A tryptophan on one of the target's helices, set beside a glutamate and flanked by loops, marks the site where this 67-residue minibinder is modelled. The target is a 4'-phosphopantetheinyl transferase domain-containing protein from Sphingomonas. All structures and binding outcomes here are computed predictions, with no affinity measurements behind them.

Target sequence: MIPLRHDGPLDRLDWDGTSPVIWRTADPGRGQRAPLADMLLTRLADEPVRLTRSITGQPRVAAPHGWYIGIAGRGELCLIAAARQPIAVDREAVDDAPPLWDMLTPAEARAVRAAPDPSRQWLRRWTIKEAYAKLVGDPRRMAAETIETRLIDDRQATAHRQGERAAHCWTRDVGGAIETVALWA

Starting binder: GYSLNFQKELYQILKKKYPDASKEELRKAYQIILDPDLSKEEKVKKLKKMGFSPGIRKIISDFLDNN

Here is the predicted structure of the unmutated complex.
Amino acid sequence: MIPLRHDGPLDRLDWDGTSPVIWRTADPGRGQRAPLADMLLTRLADEPVRLTRSITGQPRVAAPHGWYIGIAGRGELCLIAAARQPIAVDREAVDDAPPLWDMLTPAEARAVRAAPDPSRQWLRRWTIKEAYAKLVGDPRRMAAETIETRLIDDRQATAHRQGERAAHCWTRDVGGAIETVALWA
Amino acid sequence: GYSLNFQKELYQILKKKYPDASKEELRKAYQIILDPDLSKEEKVKKLKKMGFSPGIRKIISDFLDNN
């Protein structure tokens, strides 16, 4: 199931009725993104929406049932996701910071060292780890180096921890940032 | 709630303050600091026992008060 990415005004969204939707729009700022999630979900579900937060502070859909959201903001843009299945998103600004090697598995570290742009591949893998941790829902007990990422191509990857469910991930490098979506495989 | 970015921030703070600590020791340290089931005093006690005596109380207080 491939996420539908939508940039710009929500009234231009051409939704197929089933795909997860990732809405990229101007970031109103931390603490002000929930109204955007309400707008998106109200449009997709076509009924009144009630949002709440989990005990760990993650946004949740209290009504209607069977809907899930994800929210990430960085720089001047945010991602609002809505789906009929658990979904997570992450957005990280590209910088030239060196990789944090201790946050990678040995296989990941070898791949990053061999990459044409190690800092960029490090950051791509980091956004995947962040999205995966959000999808699991308890990042406080999840060490980043225990999340194995595997790159399939320039846009697709997987993430998993031993003994836990795997995720399929979609990344894109756009506008000085890397944007990642994660769904359970 | 906490994100992996908190782990990254704490790892960098701890590695700068304790450059001789192993990767495993630093990981255990930030996991203790981020543990919601431990009080601040319990965190300080555990980390001092592991050898993080200089400055650990201030690191814990500064990080938790700002996050």

Mutations are always in the binder. Residues numbered above 67 are the target's, and the rest are the binder's unless stated otherwise. At the start, helix 1 rests Leu4 against the target's Trp126 and its neighbors, while Asn5 hydrogen-bonds to Trp126 and Glu130.

The first design, with N5I, Q7N and P36A, is predicted to bind worse than the start. It has no reliable placement on the target, so only the old contacts can be read. Isoleucine cannot make the side-chain hydrogen bonds of Asn5, and asparagine has less reach than Gln7, which bonds to the backbone of Met142 and Ala144. Either could matter, whereas Pro36 only grazed Arg141. The starting binder stays.

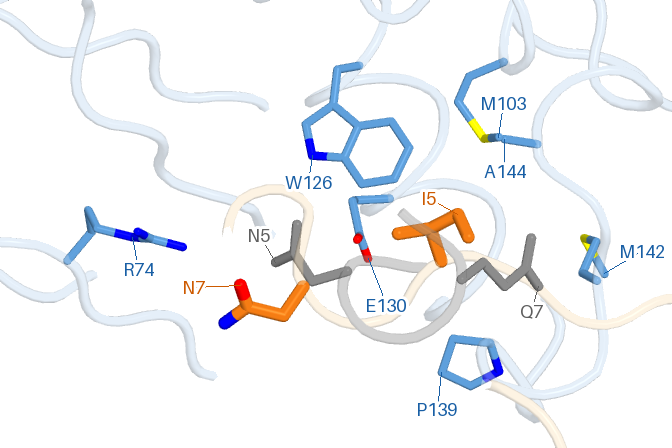
N5I and Q7N near the target's Trp126, Glu130, Met142 and Ala144, with old side chains gray, new ones orange and target residues blue. In every panel, a dashed line is a polar contact in that particular model; only those that persist from model to model count as bonds in the text.

With Q12L and K23R, predicted affinity increases. In helix 2, Lys23 merely lay against Asp102, while arginine adds a salt bridge to it. Leu12 in helix 1 touches Leu100 more lightly than glutamine did, so the arginine is the likelier contributor, though it is not tested alone. This becomes the best design so far.

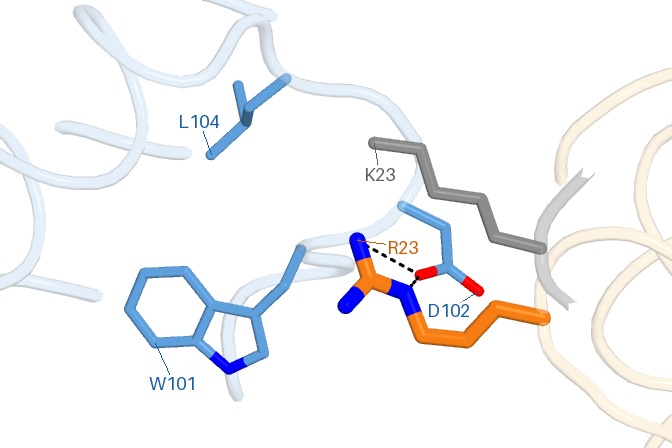
K23R beside the target's Trp101, Asp102 and Leu104.

Y2W, N5H and Q7W together are predicted to impair binding, and are dropped. The model cannot place this variant with confidence. Tyr2, in the N-terminal loop, lay against Lys134, Pro139 and nearby residues. The rings at positions 5 and 7 may be too bulky to reproduce the hydrogen bonds of the amides they replace.

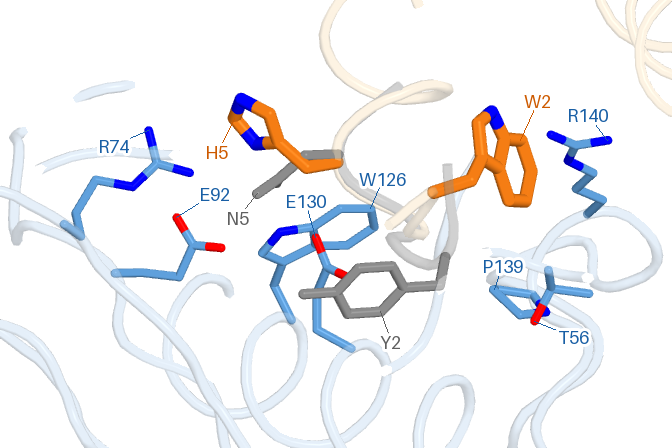
N5H and Y2W with the target's Trp126, Glu130, Pro139 and Arg140.

Q31M and L34Q, both in helix 2, give a design predicted to bind far better. Gln31 only brushed Ala143, but methionine lies along Arg141, Met142 and Ala143. Leu34 hardly reached Arg140, whereas glutamine rests on it and hydrogen-bonds to its backbone. This loop seems to offer both nonpolar surface and free backbone groups, each now suitably matched. Lys15 also gains a salt bridge to Asp102. Both mutations carry forward.

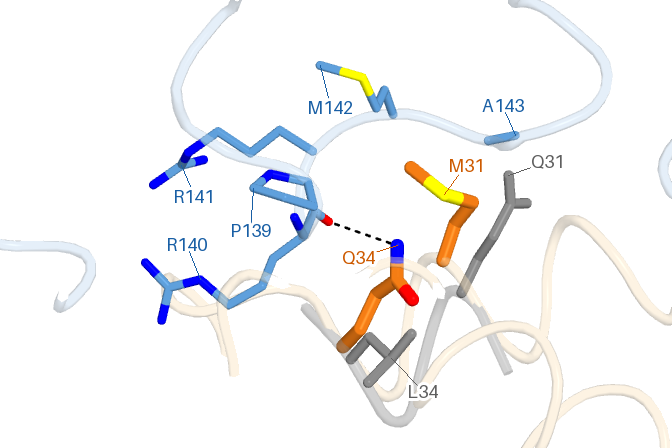
Q31M and L34Q along the target's loop from Pro139 to Ala143.

Predicted affinity decreases sharply with L4Y, K15R and P36S, and no dependable pose emerges. Leu4 sat in a pocket formed by Trp126, Lys129, Glu130, Ala133, Pro139 and Ala144, where tyrosine may not fit. The salt bridge of Lys15 and the contacts of Pro36 with Arg140 and Arg141 are also at stake, so the cause is unresolved. None is kept.

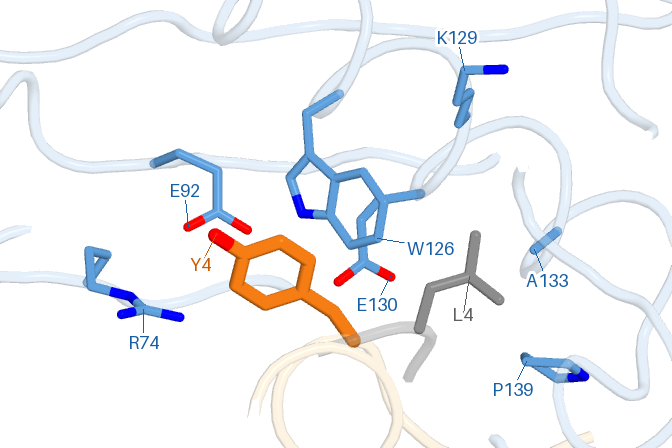
L4Y laid onto the earlier design's pose, among the target's Trp126, Lys129, Glu130 and Ala133.

S39T and K40R leave predicted binding about the same. Neither position, in a loop and in helix 3 respectively, has a lasting target contact before or after, which fits these conservative swaps mattering little. The best design so far is unchanged.

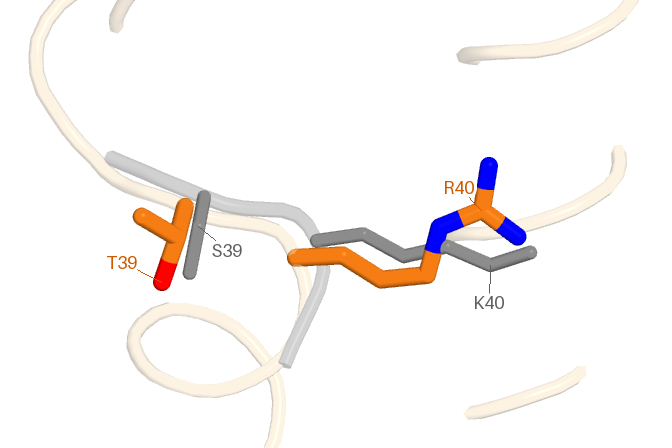
S39T and K40R, with no target residue close enough to be drawn.

The design with Y2L and L12A is far inferior by the score. Tyr2 lay against the target's Gln58, Lys134 and Pro139, while leucine meets Arg140 instead. Alanine gives up the contact Leu12 now makes with Leu100. Both smaller side chains plausibly cover less surface, and Asn5 also loses a hydrogen bond to Glu92. The pair is discarded.

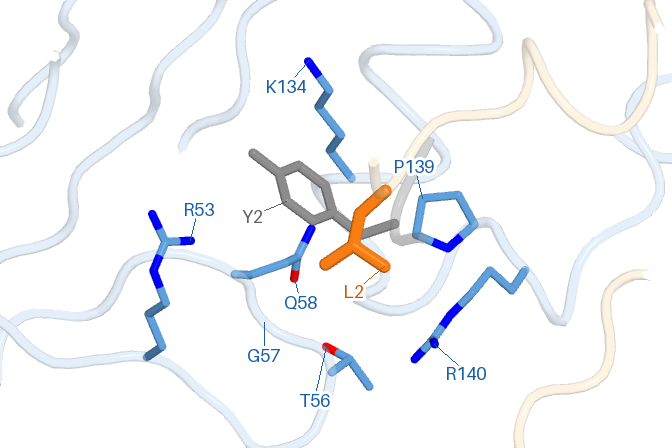
Y2L near the target's Gln58, Lys134, Pro139 and Arg140.

F6H, P54E and S61H are predicted to improve binding. The contacts do not explain it: Phe6 only skimmed the target's Arg30, none of the new side chains touches the target consistently, and Leu4 loses its contact with Pro139. All three join the best design so far.

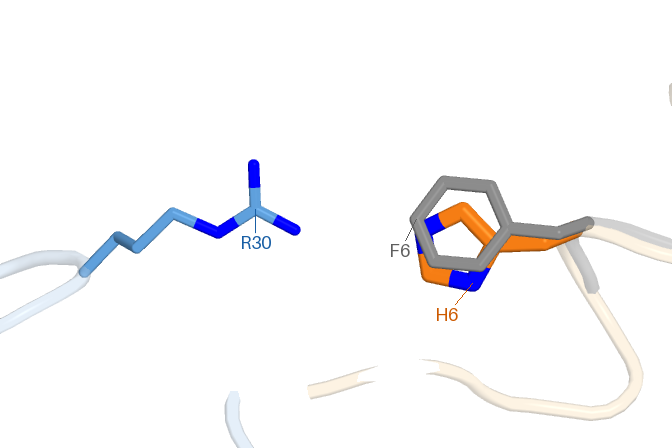
F6H near the target's Arg30.

Combining Y2L with Y11M is predicted to destabilize the complex greatly, leaving its geometry uncertain. Tyr2 rested on Pro139 and Arg140. Tyr11 in helix 1 lay against Asp102 and Met103 and hydrogen-bonded to Asp102, a role methionine can only partly fill. Y2L appears in two much poorer designs but never alone, so its share is unknown. Both tyrosines stay.

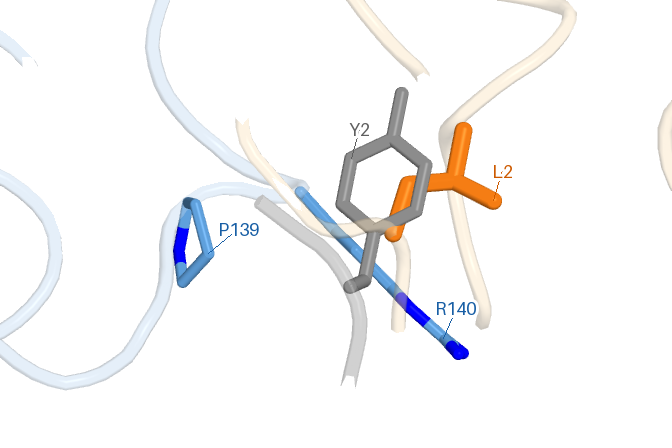
Y2L laid onto the earlier design's pose, beside the target's Pro139 and Arg140.

With Q7N and Q34R, the binder is predicted to bind far worse. The shorter Asn7 keeps the backbone hydrogen bond to Met142 but loses the one to Ala144. Arg34 still leans on Arg140, but lacks the bonds Gln34 now makes to the backbone of Pro139, Arg140 and Met142. Glutamine's length and amide seem well matched to this loop, and both glutamines remain.

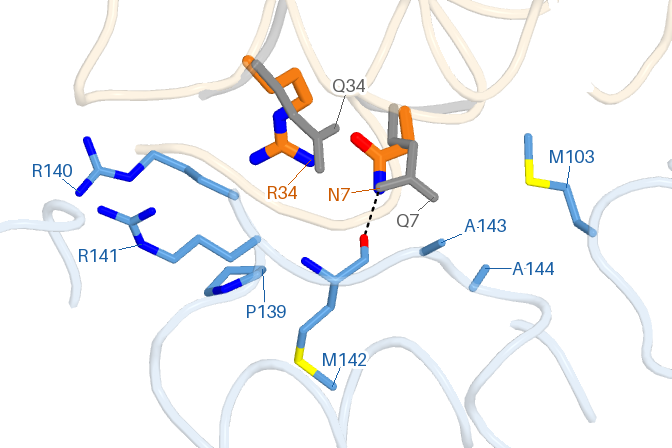
Q7N and Q34R with the target's Pro139, Arg140, Met142 and Ala144.

Y30K with I60V is predicted to stabilize the complex. Tyr30 in helix 2 lay against Met103 and Ala143. Lysine keeps the Met103 contact and adds a salt bridge to Glu145, while Arg23 loses its own bridge to that glutamate. Position 60 has no persistent target contact either way, which suggests, without isolating it, that the lysine matters more. Both are adopted.

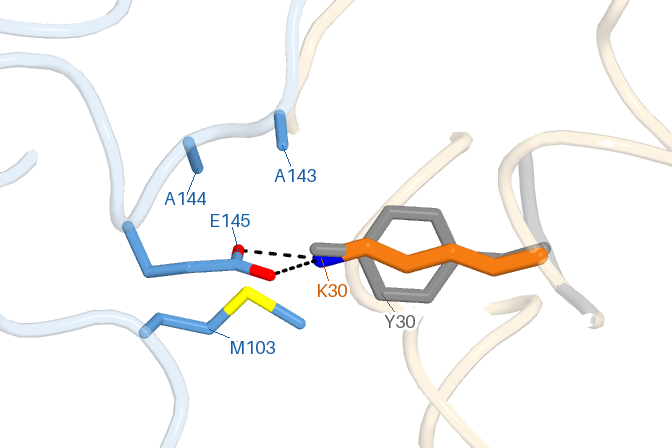
Y30K near the target's Met103, Ala143 and Glu145.

L12F and M31D bring a large decrease in predicted affinity, and the binder's position becomes unreliable. Aspartate is short and charged, a poor substitute for the methionine spread along Arg141 to Ala143. Phenylalanine may also be too large for the place of Leu12 against Leu100. Neither is retained.

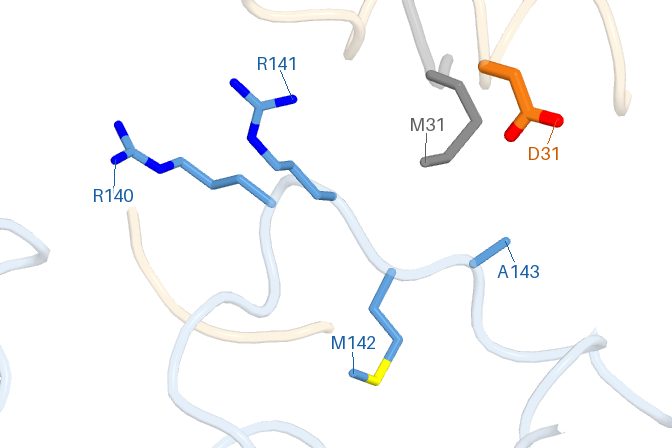
M31D beside the target's Arg141, Met142 and Ala143.

R23L plus Q34F is predicted to impair binding severely. Leu23 still touches Asp102, but cannot make arginine's salt bridge or its hydrogen bonds to the backbone of Asp102 and Leu104. Phe34 trades glutamine's backbone bonds for a glancing touch on Arg141. Helix 1 also loses bonds through Leu4, Gln7 and Lys15. Nonpolar side chains appear ill suited to these polar partners, and both are set aside.

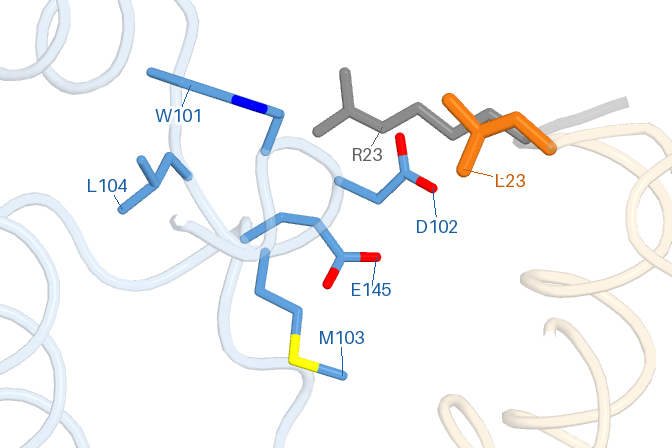
R23L with the target's Asp102, Met103 and Leu104.

The design carrying N5S and Q34D is predicted to bind much worse. Asn5 bonded to Glu92, Trp126 and Glu130, while the smaller serine holds only Glu130. Asp34 loses the bonds to the loop backbone and sits near Glu145, where like charges probably repel. The best design so far stands.

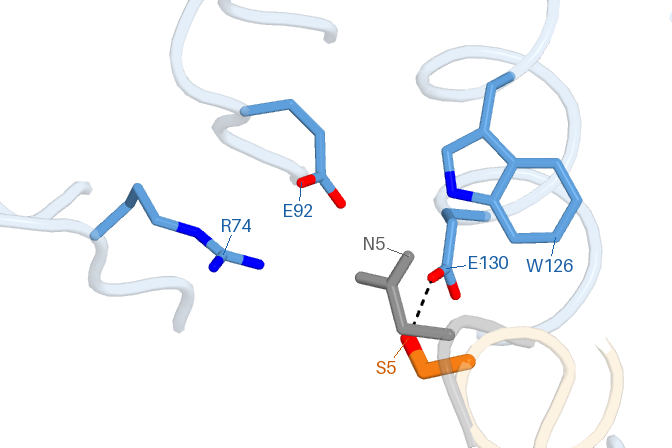
N5S among the target's Glu92, Trp126 and Glu130.

K8L and M31E are predicted to destabilize the complex strongly, with no trustworthy pose to inspect. Lys8 in helix 1 lay against Leu100 and Trp126, a span leucine may be too short to cover. Glutamate again puts an acid in place of Met31, and may suit that contact poorly despite the nearby Arg141. Both are left behind.

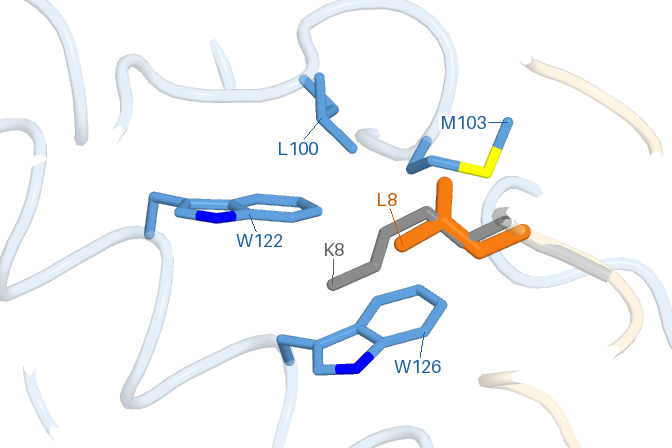
K8L near the target's Leu100, Met103 and Trp126.

For L4A with Q34Y, predicted affinity decreases steeply, and the model finds no convincing arrangement. Alanine would leave much of the pocket beside Trp126 empty, and tyrosine is unlikely to reproduce the amide bonds of Gln34. Leu4 and Gln34 are kept.

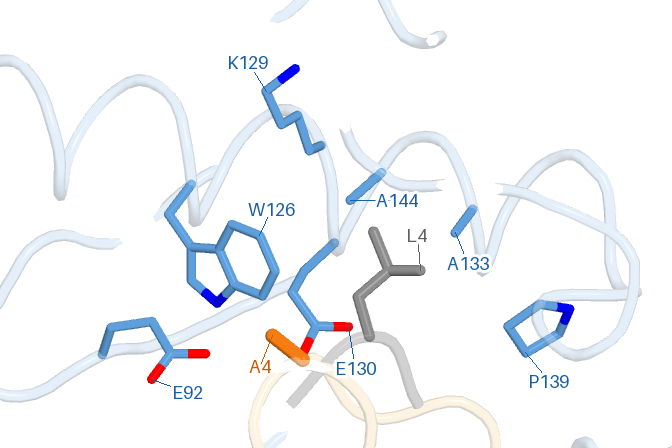
L4A laid onto the earlier design's pose, with the target's Trp126, Lys129, Glu130 and Ala133.

Y2S and L4F make the design far inferior by the score. Serine loses the contact of Tyr2 with Arg140. Phe4 touches more of the pocket than leucine, adding Pro139, Met142 and Ile147, but the backbone hydrogen bond to Glu130 disappears and Gln34 loses its bonds to Pro139 and Met142. The ring may shift the binder enough to spoil the neighboring fit. The pair is not adopted.

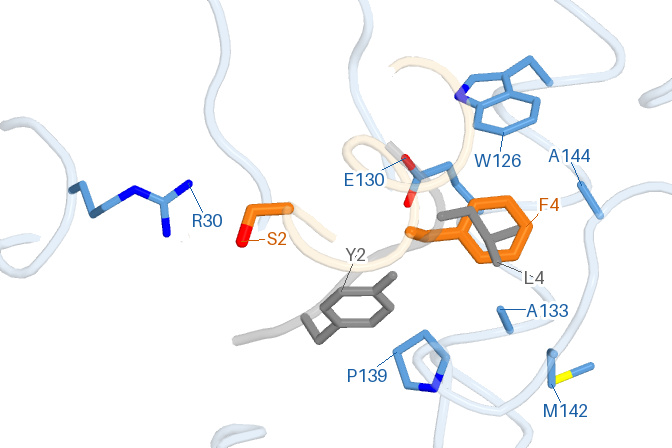
L4F and Y2S with the target's Arg30, Trp126, Glu130, Pro139 and Met142.

With S3E and L4W, the binder is predicted to bind far worse, and its placement is uncertain. Tryptophan is probably too large for the pocket Leu4 fills. Ser3, in the loop just before helix 1, lightly touched Glu130 and Pro139, so glutamate there may add repulsion. Neither carries forward.

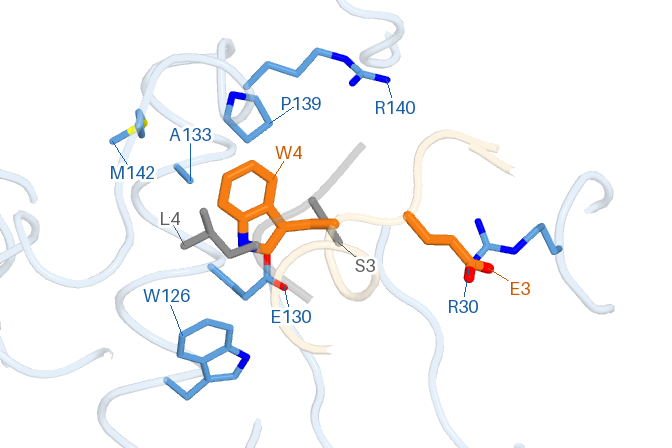
L4W and S3E laid onto the earlier design's pose, near the target's Trp126, Glu130 and Pro139.

The best design overall is the one completed by Y30K and I60V, which also carries F6H, Q12L, K23R, Q31M, L34Q, P54E and S61H. It is predicted to bind far better than the start, with a confidently modelled interface.

Final binder: GYSLNHQKELYLILKKKYPDASREELRKAKMIIQDPDLSKEEKVKKLKKMGFSEGIRKIVHDFLDNN

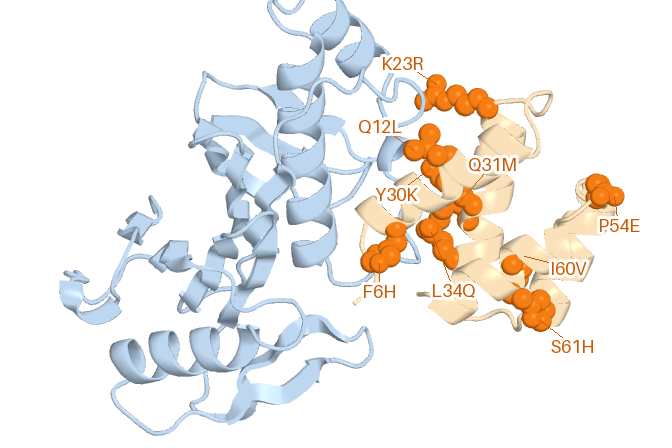
The whole final complex, with the target pale blue, the binder pale orange and side chains that differ from the start as orange spheres.

The predictions favor a binder that fills the Trp126 pocket with a medium-sized aliphatic residue, Leu4, and places amides where the target offers hydrogen bonds: Asn5 at Glu92, Trp126 and Glu130, and Gln7 and Gln34 along the loop backbone from Pro139 to Ala144. They favor a long nonpolar Met31 on that loop, Tyr2 at Arg140, and Lys8, Tyr11 and Leu12 over Leu100 and Met103. Positive side chains suit the acidic residues, with Lys15 and Arg23 at Asp102 and Lys30 at Glu145.

Because mutations came in groups, each preference is an inference. With that caution, the predictions argue against shrinking position 4 or making it aromatic, replacing the amides at 5, 7 and 34, putting an acid at 31, and removing the charge at 23.